Biochemist: A tryptophan sits on a helix of our target, an HNH domain-containing protein, facing a helical minibinder of 90 residues.

The target sequence is: MTFRNKKLLDIARGQACVMCGNQDDTVVAAHSNLLEHGKGRGLKAHDGMHAWLCYVCHTEYDQGNKMDKAERREYILTAICKTYMELWNKELIGVK

The starting binder is: YDKIILTIEEAIQQYKKLKEADKKMKSGEIDKEEKKEVQKVIIESIKIILKIRDIIESITDEEEKKEVRKLSIKLMELLLRLIVAWLAAV

In silico complex, binder last:
């Protein structure tokens, strides 16, 4: 069984950026490095640890120098939480 | 600040609930009704993480904000890890 859910990642296309609200073609599922030790199962930062971010927000998170380490962690944690709330509200995830 | 302390205590209670659910899942002793109860805990835990973030962002003194963020971030991360792990198992 694999939890690399390609459908979950594909859902990000067409959604609004959870941090800025921009809803255009640049919104992607941005992955987080928060679970670096989880990669021992062959997962790359876990497909479930992702956030819907537009190109601008994603670039600032990945390559920007405006945030320190703690600010970057808070930013991505917030984005992931908001993404899960949207998935839950849209009934795209849940326990059967 | 009183609000952040209370919210952190709530997060700790949610963390304990999710740890207990993880133990039941590993033992195979979790049924459908228990899974639905864990779902409610997950949603509340996500709301609590976002509430902690909102409190941090409301702090006007930048040095205080940085200190509160530093104290809170590990708990937020641990809680989110359990949430994601549980959701991946369904």
């Amino acid at each position: 069984m694999t939890f690399r859910n390609k459908k979950l990642l594909d859902i990000a296309r067409g959604q609004a950026c959870v941090m800025c609200g921009n809803q255009d073609d640049t919104v992607v599922a941005a992955h987080s490095n928060l679970l670096e030790h989880g990669k021992g199962r062959g997962l790359k930062a876990h497909d479930g640890m992702h956030a819907w971010l537009c190109y601008v927000c994603h670039t600032e998170y990945d390559q920007g120098n405006k945030m320190d380490k703690a600010e970057r962690r808070e930013y991505i944690l917030t984005a992931i939480c908001k993404t899960y709330m949207e998935l839950w509200n849209k009934e795209l995830i849940g326990v059967k | 600040y009183d609000k952040i302390i209370l919210t952190i205590e709530e997060a700790i209670q949610q963390y304990k609930k999710l740890k207990e659910a993880d133990k039941k899942m590993k033992s195979g002793e979790i049924d459908k009704e228990e899974k639905k109860e864990v779902q409610k805990v997950i949603i509340e835990s996500i709301k609590i993480i976002l509430k902690i973030r909102d409190i941090i962002e409301s702090i006007t003194d930048e040095e205080e904000k940085k200190e509160v963020r530093k104290l809170s971030i590990k708990l937020m991360e641990l809680l989110l890890r359990l949430i994601v792990a549980w959701l991946a198992a369904v």

Structural biologist: All the structures and binding effects here come from computation, not from measurement.

Biochemist: With the starting binder as the baseline, what does I73L in its third helix do?

Structural biologist: Predicted binding is about the same. Leucine keeps isoleucine's contacts with target Arg73 and Glu74 and trades Leu77 for Ala70, apparently an even exchange. Ile73 stays.

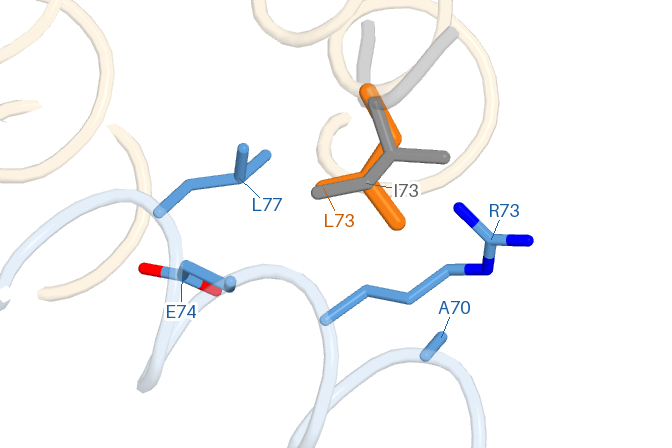
I73L beside target Ala70, Arg73, Glu74 and Leu77, with the old side chain gray, the new one orange and target residues blue. Only one of the repeated predictions is pictured each time, with dashes for its possible hydrogen bonds; only those that persist from model to model count as bonds in the text.

Biochemist: And I43V, in the second helix?

Structural biologist: It makes little predicted difference and is dropped. The shorter valine still rests against target Trp88, although binder Val84 loses touch with target Tyr84.

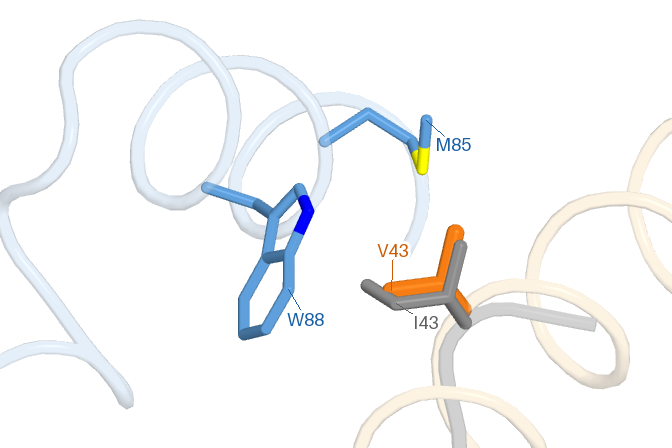
I43V with target Met85 and Trp88.

Biochemist: What about I46K, I56F and K66I together?

Structural biologist: That design is expected to be a far weaker binder. In the baseline, Ile46 lies against target Cys81 and Met85, Ile56 meets Glu74, and Lys66 grazes Asp68. The variant cannot be placed reliably. Burying a charged lysine against nonpolar side chains is a plausible cost, but the changes are not separated.

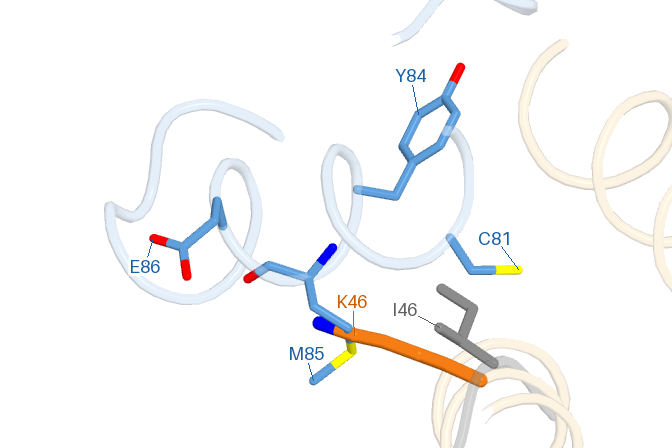
I46K laid onto the earlier pose, near target Cys81, Tyr84, Met85 and Glu86.

Biochemist: How do I43D, L80F and A88F fare?

Structural biologist: Together they are predicted to diminish binding. Originally Ile43 touches target Trp88, while on the third helix Leu80 nestles among target Met49, Leu77 and Ile80, and Ala88 meets Phe3. The new pose is uncertain, so a misplaced charge or crowding by a ring is only a guess.

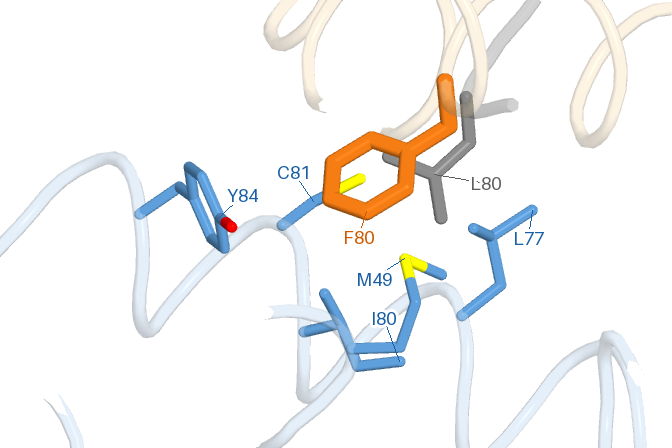
L80F among target Met49, Leu77, Ile80, Cys81 and Tyr84.

Biochemist: And the combination K32E, K47Y and V90I?

Structural biologist: Predicted binding holds level, so the baseline stands. On the second helix, Tyr47 leans on target Met85, which lysine only brushes, and position 32 stays marginal, grazing Val95 instead of Lys96. At the binder's tail, Ile90 adds target Gly94 to the Val95 contact. The extra contact brings no net benefit.

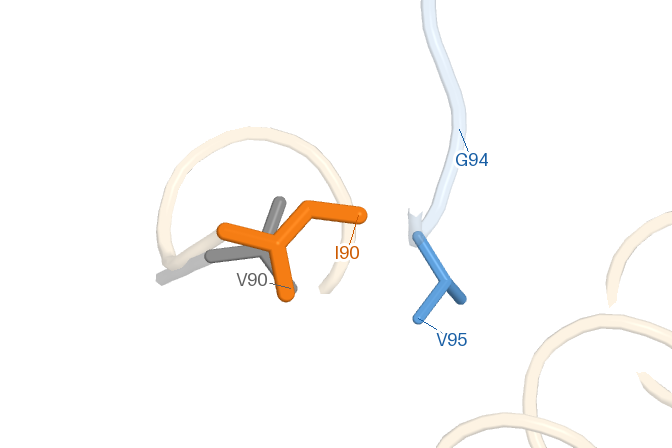
V90I beside target Gly94 and Val95.

Biochemist: What does A88F do alone?

Structural biologist: It leaves predicted binding essentially unchanged and is not kept. Alanine reaches only target Phe3, whereas the ring also meets Leu8, Gly48 and Tyr84. Since it is tolerated, the earlier loss with I43D and L80F probably involves one or both of those changes.

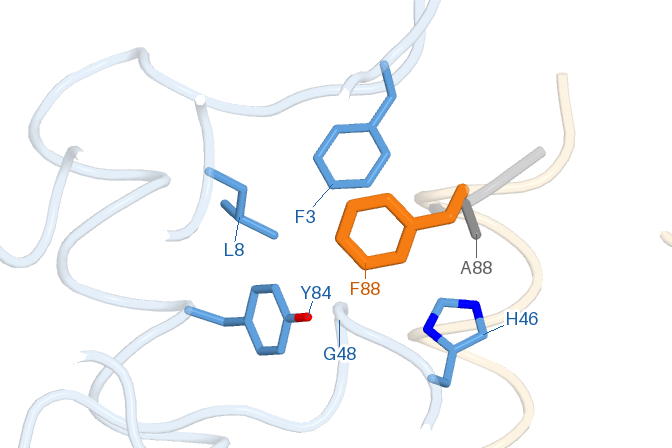
A88F with target Phe3, Leu8, His46, Gly48 and Tyr84.

Biochemist: What about I46L, in the second helix?

Structural biologist: This design is expected to be a stronger binder and becomes the baseline. Leucine retains target Cys81 and Met85 and also reaches Tyr84. Elsewhere, binder Arg81 gains target Met49 and Leu87 gains Gly94, while Leu50 loses Thr78. Moving the side chain's branch farther from the backbone seems to fit this hydrophobic patch better.

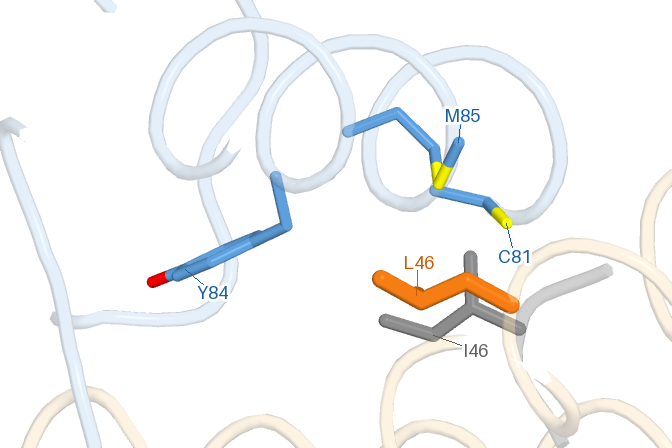
I46L against target Cys81, Tyr84 and Met85.

Biochemist: And Q39E, on the same helix?

Structural biologist: Predicted binding hardly moves. Glutamate, close to glutamine in shape, lies against the same target residues, Trp88 and Val95. The charge offers no evident advantage, and Gln39 remains.

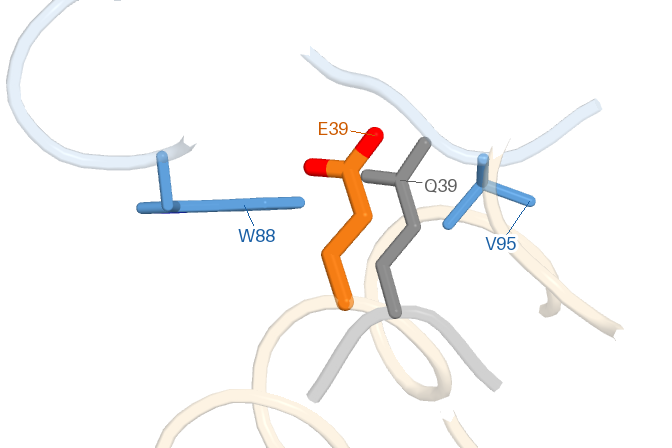
Q39E beside target Trp88 and Val95.

Biochemist: How does K66L, in the third helix, compare?

Structural biologist: It is expected to bind about as well as the baseline. Lysine skims target Asp68, and leucine skims Asp68 and Ala70. The position looks too peripheral to matter much, and Lys66 stays.

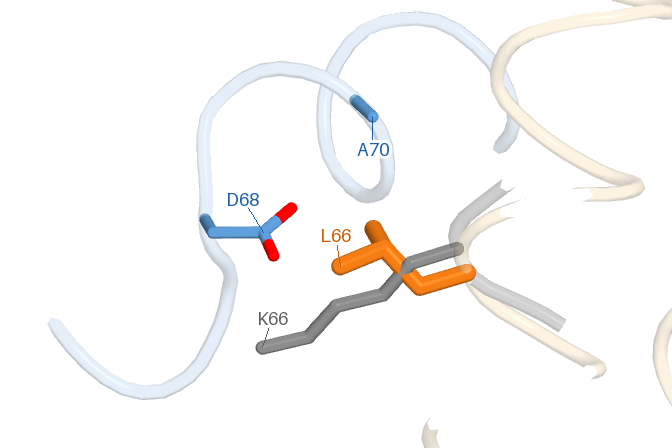
K66L near target Asp68 and Ala70.

Biochemist: What happens with E77Q, farther along that helix?

Structural biologist: Predicted binding is similar, so Glu77 is retained. Glutamate forms a salt bridge with target Arg73, hydrogen-bonds to His37 and touches Leu34 and Leu77. Glutamine touches Leu35 and Leu77 and hydrogen-bonds to Arg73, which may compensate for the lost charge pairing.

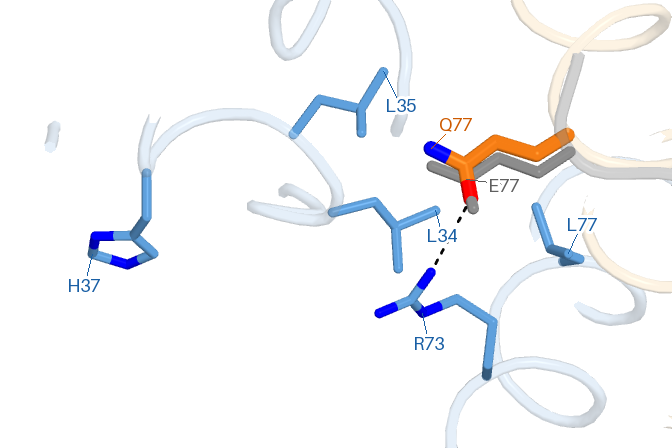
E77Q with target Leu34, Leu35, His37, Arg73 and Leu77.

Biochemist: And Y15F, in the first helix?

Structural biologist: No real shift in binding is predicted, and the change is set aside. Neither ring makes lasting contact with the target, so the hydroxyl presumably contributes little there.

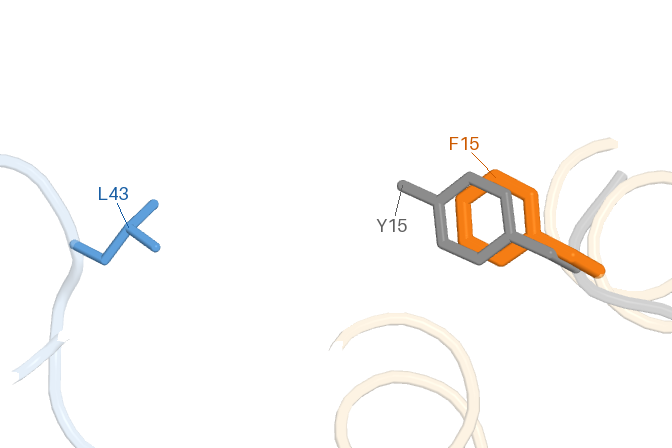
Y15F with target Leu43.

Biochemist: What do I42M, R69S and V90N do together?

Structural biologist: They are predicted to boost binding, and all three enter the baseline. On the second helix, Met42 settles against target Trp88, whereas isoleucine only brushes Val95. On the third, Ser69 hydrogen-bonds to target Glu74, replacing arginine's salt bridge to it and its contacts with Ala70 and Glu71. Position 90 gives up target Lys96 and just grazes Val95.

The binder also shifts, and its Gln39 gains a hydrogen bond to target Trp88. Closer engagement of that tryptophan may explain the gain, but no single change can be credited.

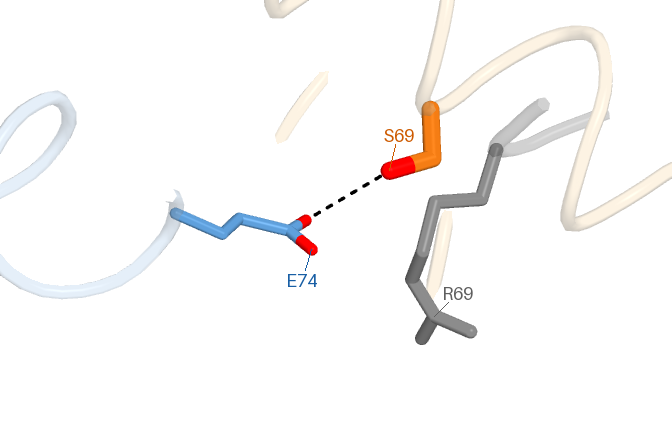
R69S beside target Glu74, with the old binder laid onto the new pose.

Biochemist: What about Q39M?

Structural biologist: Predicted binding is far weaker. In this baseline, Gln39 hydrogen-bonds to target Trp88 and the backbone of Val95. Methionine touches both, along with Gly94, but makes neither bond, so the polar tip probably matters. The tolerated Q39E also has a polar tip, though that comparison predates the shift in pose.

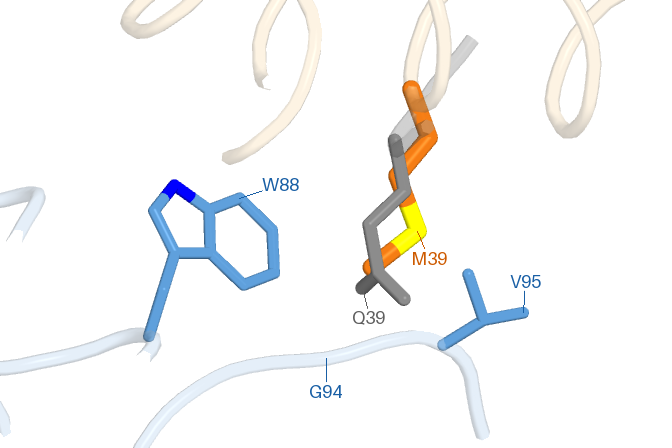
Q39M with target Trp88, Gly94 and Val95.

Biochemist: And I49R, in the second helix?

Structural biologist: That change is predicted to diminish binding. Isoleucine covers target Cys81, while arginine finds no stable partner. The binder also loses the hydrogen bonds from Gln39 to target Trp88 and from Ser69 to Glu74, plus Glu77's salt bridge to Arg73. A long, charged side chain here seems to unsettle the wider interface.

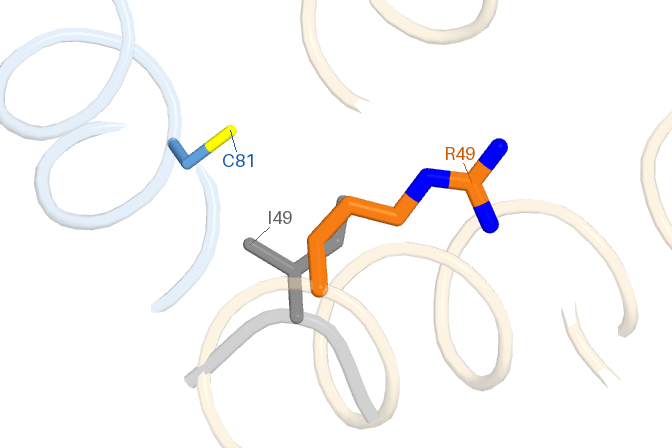
I49R near target Cys81.

Biochemist: How does L87W fare, near the end of the third helix?

Structural biologist: The design is expected to be a weaker binder. Leucine sits against target Phe3 and Tyr84. Tryptophan reaches Phe3, Leu8, His46 and Ile93 and hydrogen-bonds to Tyr84, yet binder Gln39 and Ser69 again lose their bonds to Trp88 and Glu74. Accommodating the ring may cost more elsewhere than it gains locally.

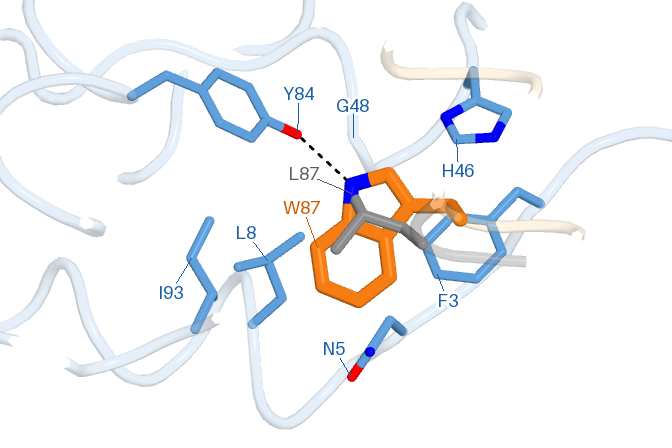
L87W among target Phe3, Leu8, His46, Tyr84 and Ile93.

Biochemist: What about Q39L, I73K and L87Y together?

Structural biologist: They are predicted to diminish binding greatly. Leu39 cannot make glutamine's hydrogen bonds. Lys73 trades isoleucine's contact with target Glu74 for a place beside the likewise positive Arg73. Tyr87 keeps target Phe3 but swaps Tyr84 for Leu8, and binder Met42 and Leu46 both lose Trp88. Any of these could contribute.

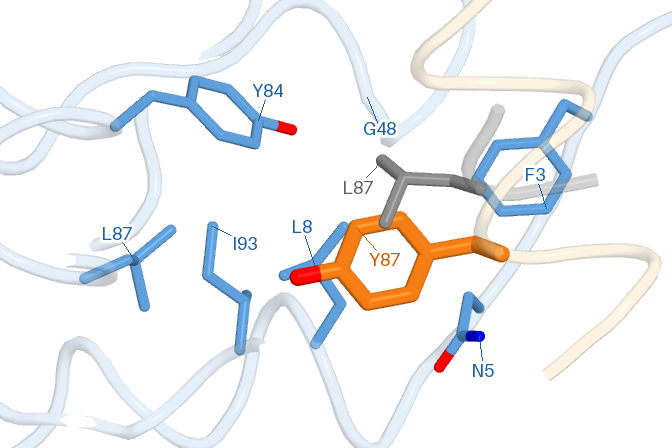
L87Y among target Phe3, Leu8, Tyr84 and Ile93.

Biochemist: And E77W?

Structural biologist: Predicted binding is weaker, so the baseline holds. Tryptophan gives up the salt bridge to target Arg73 and spreads over Met49, Arg73, Ile76, Leu77 and Ile80. The binder moves, Gln39 loses its bond to target Trp88, and Met42 and Leu46 leave that ring. Since glutamine is tolerated here in an earlier baseline, bulk is a likelier cause than lost charge alone.

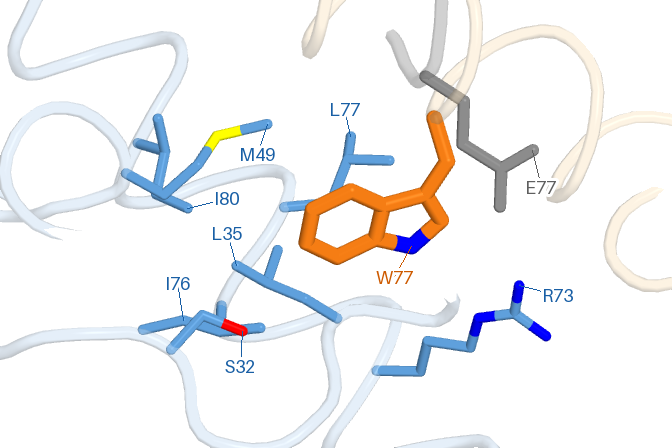
E77W with target Met49, Arg73, Ile76, Leu77 and Ile80.

Biochemist: What does Y1N, at the binder's amino terminus, do?

Structural biologist: This design is expected to be a far stronger binder, and it becomes the baseline. Neither tyrosine nor asparagine has a persistent contact with the target, so the contacts do not explain the result.

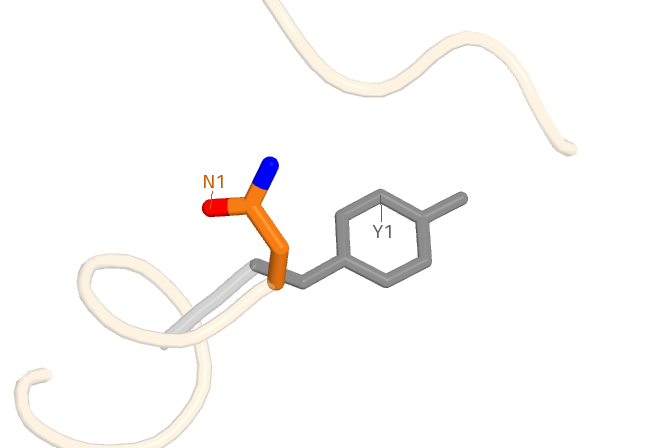
Y1N, with no target residue close enough to be drawn.

Biochemist: Which design is best overall?

Structural biologist: The one carrying Y1N, I42M, I46L, R69S and V90N. Its predicted binding is far stronger than the starting binder's, and its interface is modelled with confidence.

Its sequence is: NDKIILTIEEAIQQYKKLKEADKKMKSGEIDKEEKKEVQKVMIESLKIILKIRDIIESITDEEEKKEVSKLSIKLMELLLRLIVAWLAAN

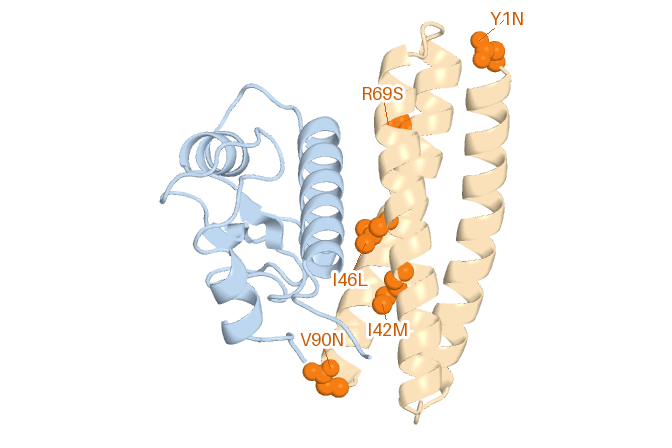
The final complex, with the target pale blue, the binder pale orange and side chains that differ from the start as orange spheres.

Biochemist: So what does this target want from a binder?

Structural biologist: The predictions favor a hydrophobic face built from the binder's second and third helices. Met42, Ile43, Leu46, Ile83 and Trp86 gather around target Trp88. Leu46, preferred over isoleucine, also joins Ile49 and Leu50 in covering the target's Cys81 and Met85 patch. Binder Met76 and Leu80 cover target Leu77 and Cys81, while Val84, Leu87 and Ala88 meet target Phe3.

Around that face, they favor polar partners, above all binder Gln39, bonded to target Trp88 and the Val95 backbone. Binder Arg53 and Ser69 engage target Glu74, and Glu77 pairs with target Arg73, although glutamine may serve too.

They argue against a nonpolar residue at binder position 39, arginine at 49, and tryptophan at 77 or 87. Charges at 43 and 46, phenylalanine at 80 and lysine at 73 are suspect, but only from combined changes. Overall, the predictions favor moderately sized hydrophobic side chains that preserve the fit and hydrogen bonding around target Trp88.